Residue changes in a nanobody that targets a plasmid maintenance system killer protein

The most distinctive residue of this site is an aspartate on the target, whose negative charge is met by an arginine from the nanobody's third binding loop. It belongs to the plasmid maintenance system killer protein from unclassified Opitutae, of which the chain shown may be a single domain. Proteins of this family are typically the toxin halves of toxin-antitoxin pairs.

The target sequence was: MEPYDFALDAEAIHAFTSESGREREKLLQIFDGLARHPFEPGDYSESGLTGREYQVKLQDDLIVTWWVDHAAKEVRIVRLEWA

The starting nanobody was: QVQLVESGGGLVQAGGSLRLSCAASGNIRRLYIMGWYRQTPGSQRELVATIILFRSKEAGNTNYVDSVKGRFTISGDNAKNTVYLQMSSLKPEDTAVYYCNLRQRPSGGSPLEDYWGQGTQVTVSS

Predicted structure:
């Protein structure tokens, strides 16, 4: 299976750019892992306003929310939240 | 390592209200997800509502199954590791055993921990 790419939505970009260089490196490794396993479900799912299913994963002190655009082969990161 | 205790179920007439509570104790992490699921005999458990909880700040995102939106509200009290489900405008089809759930991950490489309560019966009569 060819790997997918990942992309960040505007809100996720703002959260990502607010972190230090070391924290951004850790985030990039997490996103790469999501893109390498685009069919694995998260820890639970959410329904968006348009009915789109979002995946949510708990990683240390971070919550990552994404959906997968299989047509574009892209994992779309929509939200990053910290404890 | 985590125990969940539900309360607040019972018998209520259609159109009425109930408030369910679930208190969590044990090794609860800084970040966890709590929620309510329900089940009728012969069916799989259905998600009702979830809430993201943080030990040291206000609760995060909430999510609901469509059939309860506008009628049920999940809320959390992270100081007590407790979640509530306020159920209003109850219908006979809401009759089920309601289960509290807590999900957390001890560390990045660890398996997801998934804890369940014993359930509380909600019965809505016409």

Both chains are numbered sequentially from their first residue, so the nanobody numbers do not follow an antibody numbering scheme. Every structure and every binding outcome below came from a computer model that predicts structures; none was measured in an assay.

The aspartate is Asp43 of the target. Around it the target offers a mixed surface: nonpolar side chains at Leu58, Leu62, Ile63 and Trp82, the ring of Tyr44, and a scatter of acids, namely Glu46, Asp60, Asp61 and Glu81. In the starting model, the nanobody met Asp43 with a salt bridge from Arg105 in its third loop, CDR3, where Leu112 also lay against the same aspartate. Arg105 made a second contact, a hydrogen bond to the backbone of the target's Leu58, and Arg103 bonded to the backbone of Asp43. From CDR1, Leu31 covered Leu58, Asp61, Leu62 and Ile63, Ile33 covered Tyr44 and Leu58, and Arg30 formed a salt bridge with Asp61. From CDR2, Ile52 touched Ile63, while Phe54 spanned Ile63, Trp82 and Ala83. Each candidate below altered the running best, which at first was this starting nanobody.

It was Y32M that was evaluated first, and the resulting binder was predicted to be looser on the target than the running best. Tyr32, in CDR1, had made only slight contact with the target's Leu58. The model could not place the methionine version with confidence, so its new contacts are unknown. With so little contact to lose, the interface does not explain the result. The starting nanobody remained the running best.

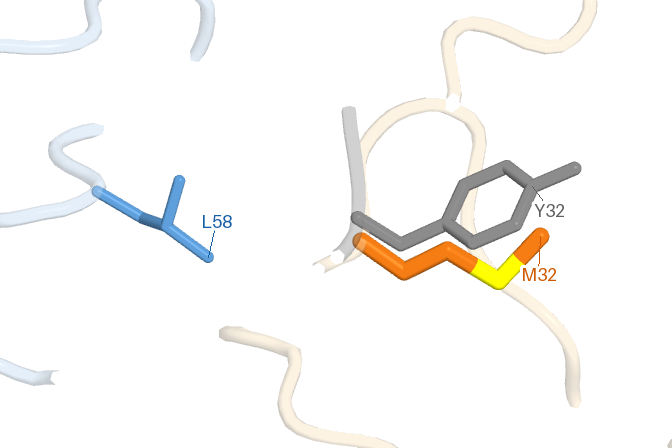
Close-up of Y32M beside the target's Leu58, with the old side chain in gray, the new one in orange and the target residue in blue. In every panel, a dashed line is a polar contact in that particular model; the text counts only contacts that most of the models share.

Modeling suggested that, upon R105L, the binder lost affinity for the target. Arg105 had held Asp43 by a salt bridge and the backbone of Leu58 by a hydrogen bond. Leucine is uncharged and cannot form either, which probably accounts for the loss, although no reliable pose was obtained for the mutant. Arg105 was kept.

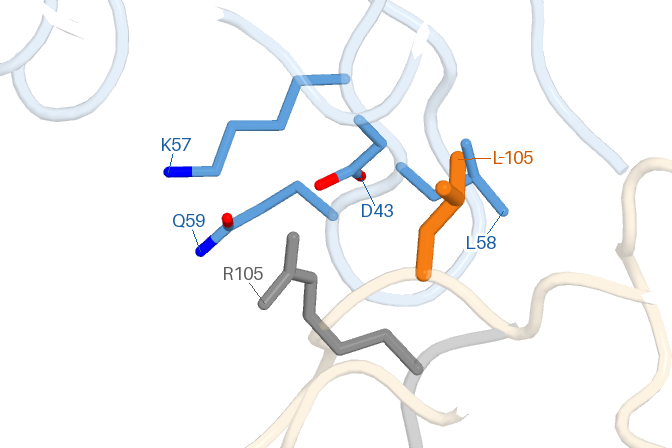
Close-up of R105L, with the variant laid onto the earlier design's pose, near the target's Asp43, Lys57, Leu58 and Gln59.

The next mutation was F54E, and its predicted consequence was that binding worsened. Phe54, in CDR2, had rested against the target's Ile63, Trp82 and Ala83. Glutamate put a negative charge where a nonpolar ring had been, on a target surface that already carries several acids, and that is a likely reason for the decline. The model gave no trustworthy placement for the new complex, and the running best was unchanged.

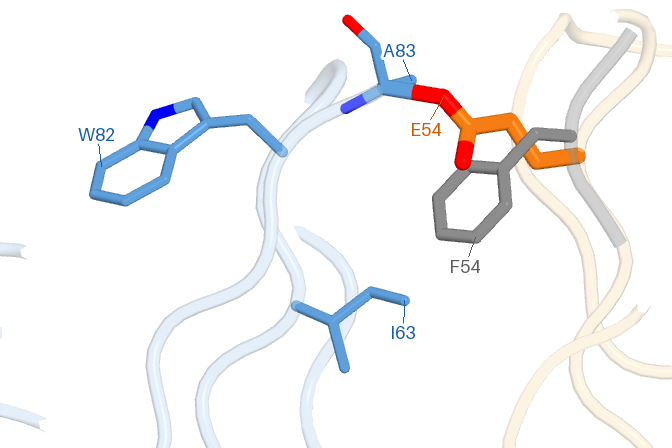
Close-up of F54E with the target's Ile63, Trp82 and Ala83.

At the same position, F54L appeared to impair predicted binding to the target. Leucine is nonpolar, as phenylalanine is, but it is smaller and has no aromatic ring, so it may have covered Ile63, Trp82 and Ala83 less fully. That remains an inference, because the pose of the mutant was uncertain. Phe54 stayed in the running best.

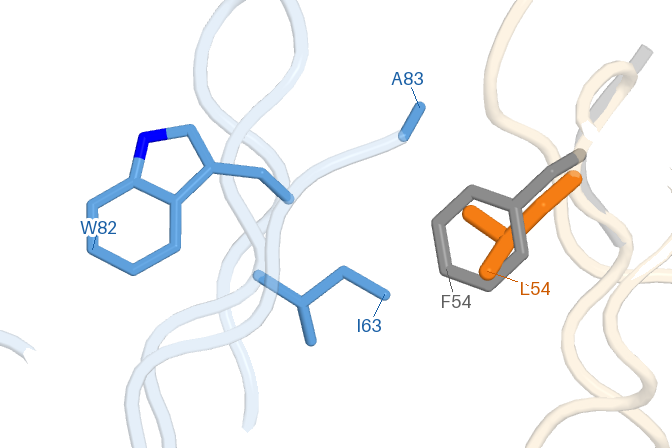
Close-up of F54L with the target's Ile63, Trp82 and Ala83.

Computed for L112Y: weaker binding to the target. Leu112, in CDR3, had lain against Asp43, the same aspartate that Arg105 engages. Tyrosine is bulkier than leucine and may have crowded this spot, but the model did not settle on a dependable arrangement from which to check. The candidate was set aside, and Leu112 was retained.

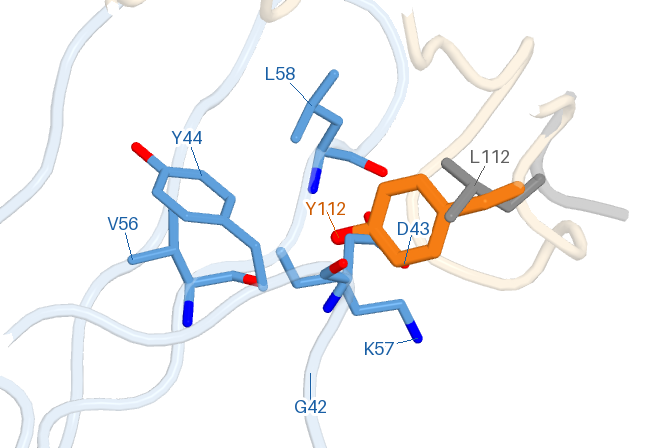
Close-up of L112Y, with the variant laid onto the earlier design's pose, near the target's Gly42, Asp43, Tyr44, Val56, Lys57 and Leu58.

F54V came next, and here the mutation lowered predicted binding. The side chain shrank further than in F54L, leaving still less nonpolar surface to set against Ile63, Trp82 and Ala83. Lost coverage is again the simplest explanation, with the same caution that the mutant could not be positioned confidently. Phe54 was still the residue carried forward.

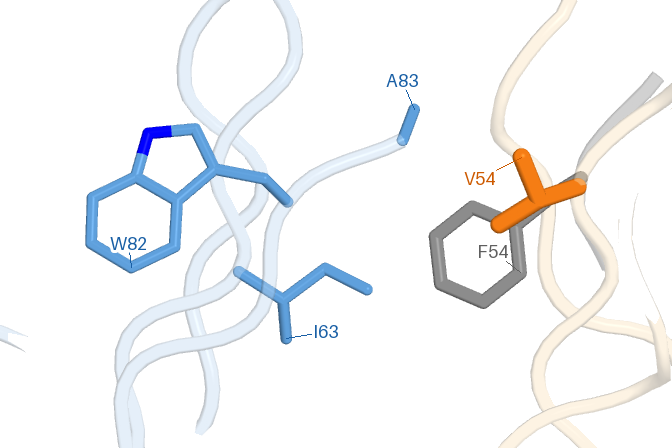
Close-up of F54V with the target's Ile63, Trp82 and Ala83.

It was L112I that was evaluated next, and the resulting binder was predicted to be looser on the target than the running best. Isoleucine has the same atoms as leucine, branched differently, so neither polarity nor overall size changed much. The contact of Leu112 with Asp43 may therefore depend on side-chain shape. No firm pose was available to confirm this, and the running best stood.

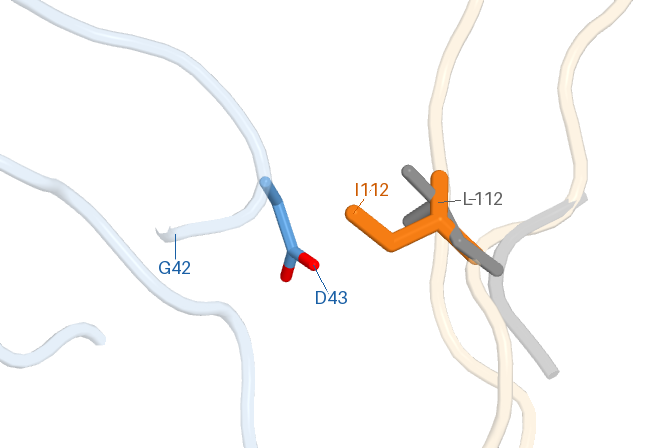
Close-up of L112I, with the variant laid onto the earlier design's pose, near the target's Gly42 and Asp43.

Modeling suggested that, upon I52F, the binder roughly retained its affinity for the target. Ile52, in CDR2, had touched only Ile63. Phe52 kept that contact and reached Val56 and Glu81 as well, as might be expected of a larger side chain. Elsewhere, Asn63 of the nanobody gave up its hydrogen bond to the backbone of the target's Ser47. The gain and the loss may have offset each other. With no clear advantage, the mutation was not carried forward.

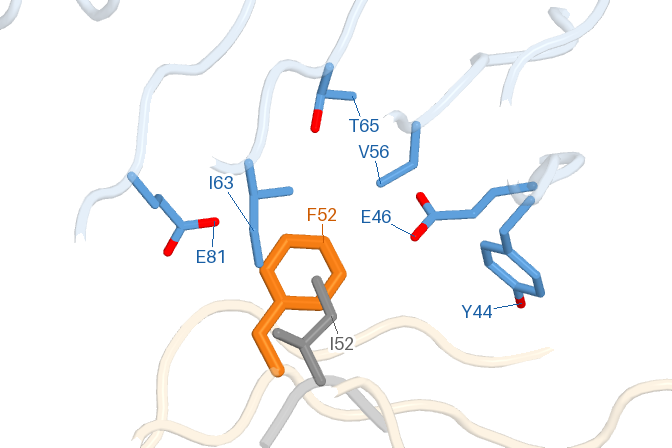
Close-up of I52F with the target's Tyr44, Glu46, Val56, Ile63, Thr65 and Glu81.

The consequences of T50E were predicted next: binding worsened. Thr50, in CDR2, had made only a marginal contact with the target's Tyr44. Glutamate introduced a negative charge at an interface where the target already presents acids, and repulsion is a plausible cause. The pose of the mutant was not reliable enough to show which residues it faced. Thr50 remained in place.

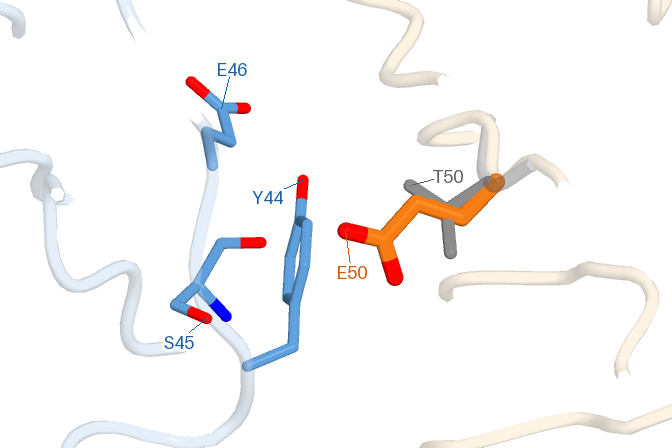
Close-up of T50E, with the variant laid onto the earlier design's pose, near the target's Tyr44, Ser45 and Glu46.

F54R appeared to improve predicted binding to the target. The ring of Phe54 had lain on Ile63, Trp82 and Ala83; the arginine kept the contact with Ala83 and formed a hydrogen bond to the backbone of Trp82. Neighboring residues also shifted. Leu31 now touched Ala83, Ile33 touched Ile63, and the nanobody's Lys57 moved its hydrogen bond from the backbone of Trp82 to that of Ala83. A long, positively charged side chain probably suits this acid-bearing surface better than the negative or shorter nonpolar ones seen at position 54. F54R was carried forward, and the nanobody bearing it became the running best.

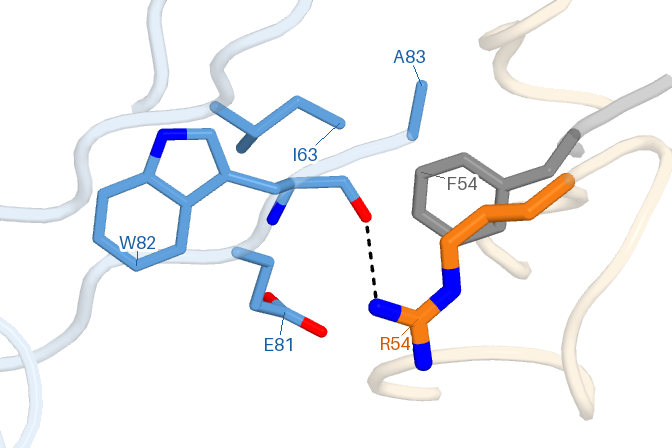
Close-up of F54R with the target's Ile63, Glu81, Trp82 and Ala83.

Computed for I33R: weaker binding to the target. Ile33, in CDR1, now lay against Tyr44, Leu58 and Ile63, a largely nonpolar patch. Arginine placed a charge there with no acid among the residues that Ile33 had touched, which probably made burial costly. The mutant complex was not modelled confidently, so any new partner is unknown. The running best, with Arg54, was unchanged.

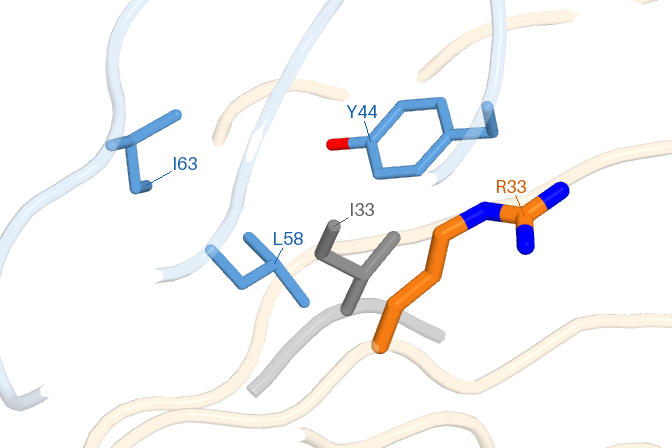
Close-up of I33R with the target's Tyr44, Leu58 and Ile63.

R105T was next, and here the mutation lowered predicted binding by a large margin. Arg105 had kept its salt bridge with Asp43 and its hydrogen bond to the backbone of Leu58, and it also rested on the Leu58 side chain. Threonine is short and uncharged, so the loss of the salt bridge is the likeliest cause, as it was for R105L. No dependable pose emerged for the mutant, and Arg105 stayed.

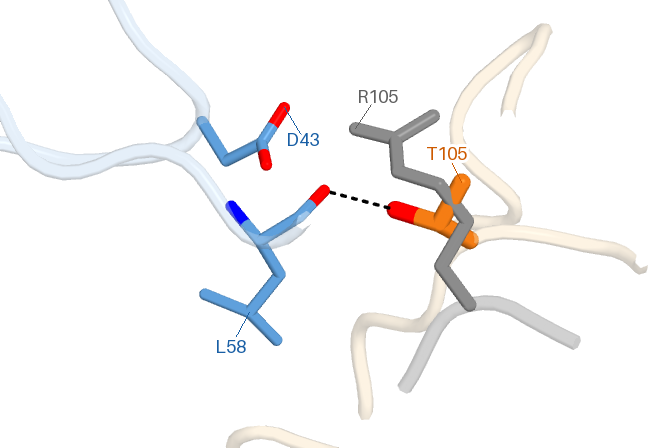
Close-up of R105T with the target's Asp43 and Leu58.

It was I33F that was evaluated next, and the resulting binder was predicted to be looser on the target than the running best. Phenylalanine preserved the nonpolar character of Ile33 but added bulk. The space facing Tyr44, Leu58 and Ile63 may not accommodate an aromatic ring, though an uncertain pose leaves this unproven. Ile33 was retained.

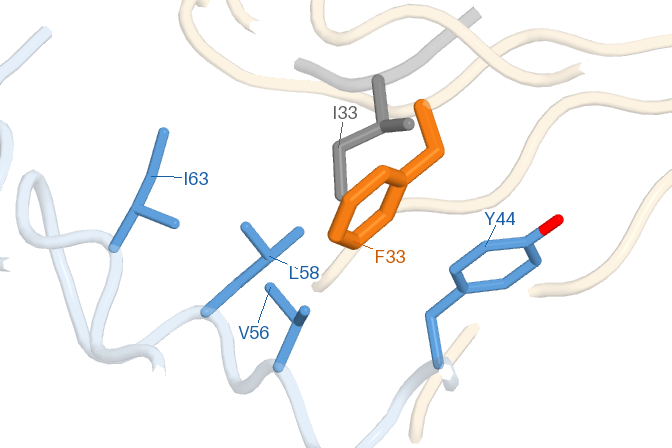
Close-up of I33F with the target's Tyr44, Val56, Leu58 and Ile63.

Modeling suggested that, upon I52R, the binder gained a great deal of affinity for the target. Ile52 had touched Ile63 and nothing else. Arg52 kept that contact, lay against Glu81 and formed salt bridges with both Glu46 and Glu81. The two acids probably explain most of the gain, and they seem to outweigh the nearness of the target's Arg79, which carries the same charge. Nearby, Leu47 and Thr50 came to rest on Glu46, and Asn61 formed a hydrogen bond with Glu81. I52R was carried forward, so the running best now held Arg52 and Arg54.

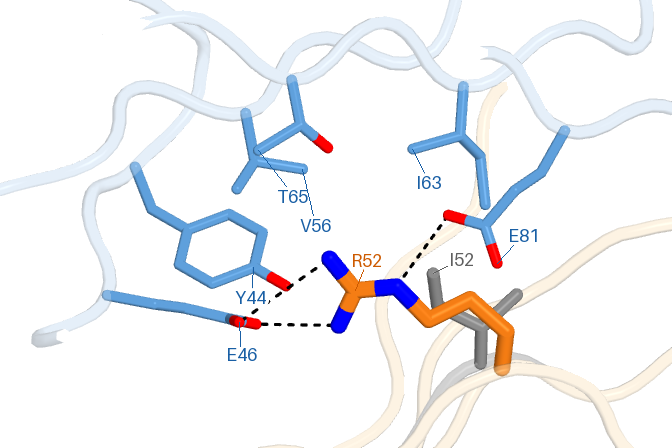
Close-up of I52R with the target's Tyr44, Glu46, Val56, Ile63, Thr65 and Glu81.

The consequences of R103K were predicted next: binding improved. In the running best, Arg103 of CDR3 lay against Tyr44, and Lys103 did the same, with its positive charge preserved. The other changes were mixed. Arg52 gained a hydrogen bond to Tyr44, while Thr50 lost its packing against Glu46 and Asn63 lost a hydrogen bond to that residue. These contacts do not clearly account for the improvement. R103K was carried forward and joined Arg52 and Arg54 in the running best.

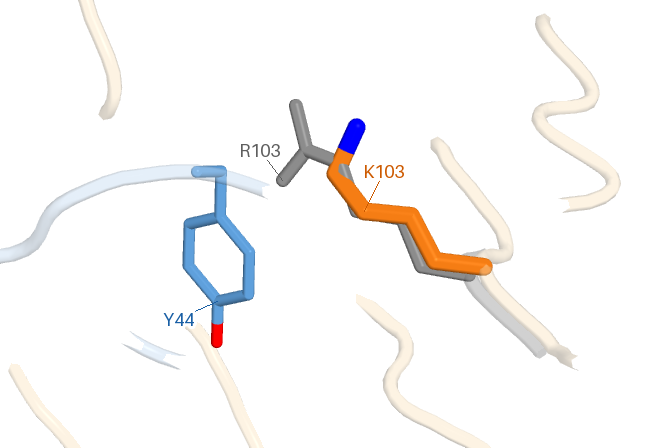
Close-up of R103K with the target's Tyr44.

L31Y appeared to impair predicted binding to the target severely. Leu31, in CDR1, lay against Asp61, Leu62, Ile63, Trp82 and Ala83. Tyr31 kept all of these except Leu62 and added Glu81. So modest a change in contacts does not explain so large a loss; the extra bulk and the polar hydroxyl group are possible contributors. Leu31 was kept.

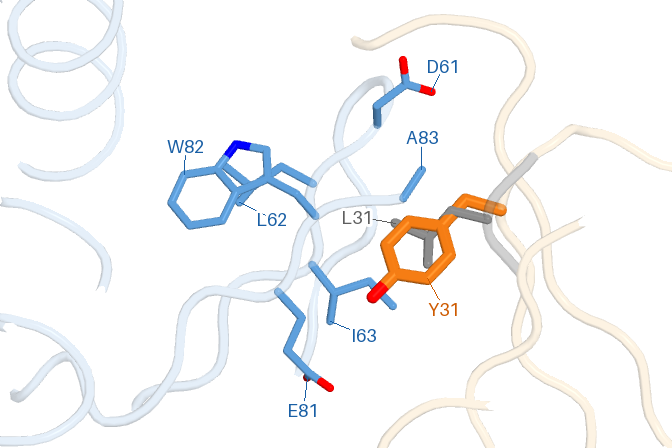
Close-up of L31Y with the target's Asp61, Leu62, Ile63, Glu81, Trp82 and Ala83.

Computed for L112T: far weaker binding to the target. Thr112 still touched Asp43 and even gained a hydrogen bond to it. Arg105, however, lost its salt bridge with that same aspartate and came close to the target's Lys57, which is also positively charged. The loss of the salt bridge probably cost more than the new hydrogen bond returned. Leu112 stayed in the running best.

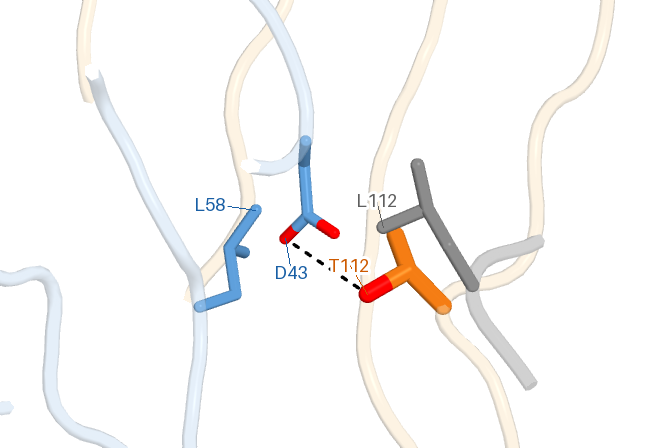
Close-up of L112T with the target's Asp43 and Leu58.

I33Y followed, and here the mutation lowered predicted binding by a wide margin. Tyrosine was, like phenylalanine at this position, larger than the isoleucine that faced Tyr44, Leu58 and Ile63, and it also brought a polar hydroxyl group. Excess size is the reason that fits both aromatic mutations, but the mutant had no reliable pose to test it. Ile33 remained.

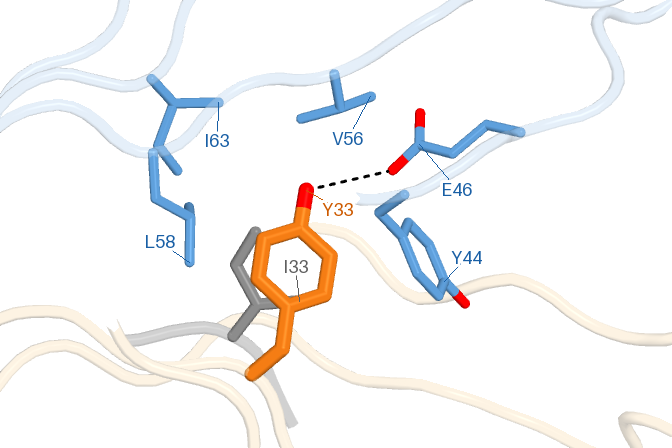
Close-up of I33Y with the target's Tyr44, Glu46, Val56, Leu58 and Ile63.

It was L31F that was evaluated next, and the resulting binder was predicted to be looser on the target than the running best. Phe31 kept every contact of Leu31, with Asp61, Leu62, Ile63, Trp82 and Ala83, and added one with Glu81. The contacts therefore do not explain the loss, although a ring may simply be too large here. The mutation was not carried forward.

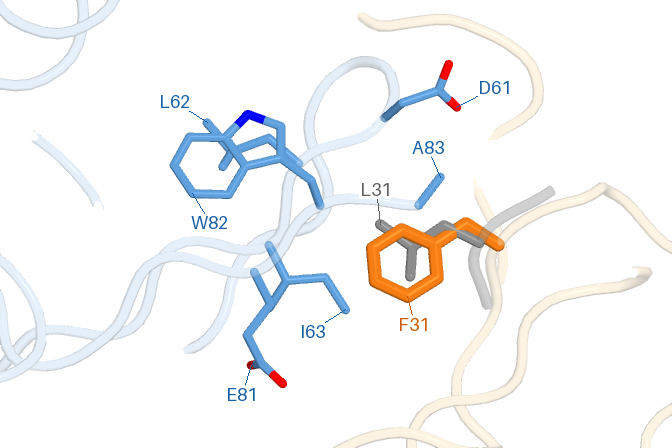
Close-up of L31F with the target's Asp61, Leu62, Ile63, Glu81, Trp82 and Ala83.

The overall best was thus the nanobody with I52R/F54R/R103K, predicted to bind far more tightly than the starting one: QVQLVESGGGLVQAGGSLRLSCAASGNIRRLYIMGWYRQTPGSQRELVATIRLRRSKEAGNTNYVDSVKGRFTISGDNAKNTVYLQMSSLKPEDTAVYYCNLKQRPSGGSPLEDYWGQGTQVTVSS

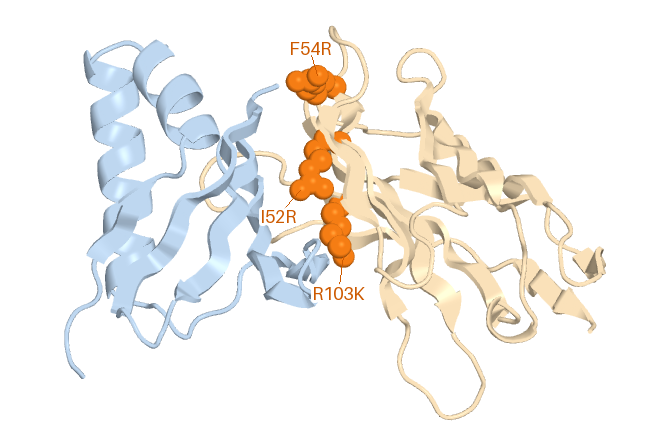
The whole final complex, with the target in pale blue, the binder in pale orange and the side chains that differ from the start shown as orange spheres.

Taken together, the predictions favor a binder that answers this target's acids with positive charge while keeping compact nonpolar side chains over its hydrophobic patch. Arg105 belongs opposite Asp43: both uncharged replacements, leucine and threonine, were predicted to weaken binding. Leu112 supports the same corner, and tyrosine, isoleucine and threonine all fared worse there, so leucine is the residue to keep.

Position 52 favors arginine, which can pair with Glu46 and Glu81; phenylalanine merely matched the original isoleucine. Position 54 also favors arginine, whereas glutamate, leucine and valine were all predicted to be worse than phenylalanine. The exact role of Arg54 is less certain, since in the final model it touched only Ala83 and no longer bonded to the backbone of Trp82. At position 103, lysine was predicted to be better than arginine against Tyr44, for reasons the contacts leave open.

In CDR1, Ile33 suits the patch formed by Tyr44, Leu58 and Ile63, where a charge or an aromatic ring was unfavorable. Leu31 likewise appears best left as leucine beside Leu62, Ile63, Trp82 and Ala83, since both aromatic replacements were predicted to weaken binding even though most contacts survived. Added negative charge is best avoided at positions 50 and 54, where glutamate was unfavorable. Tyr32 is also better kept than changed to methionine, although its slight contact does not show why.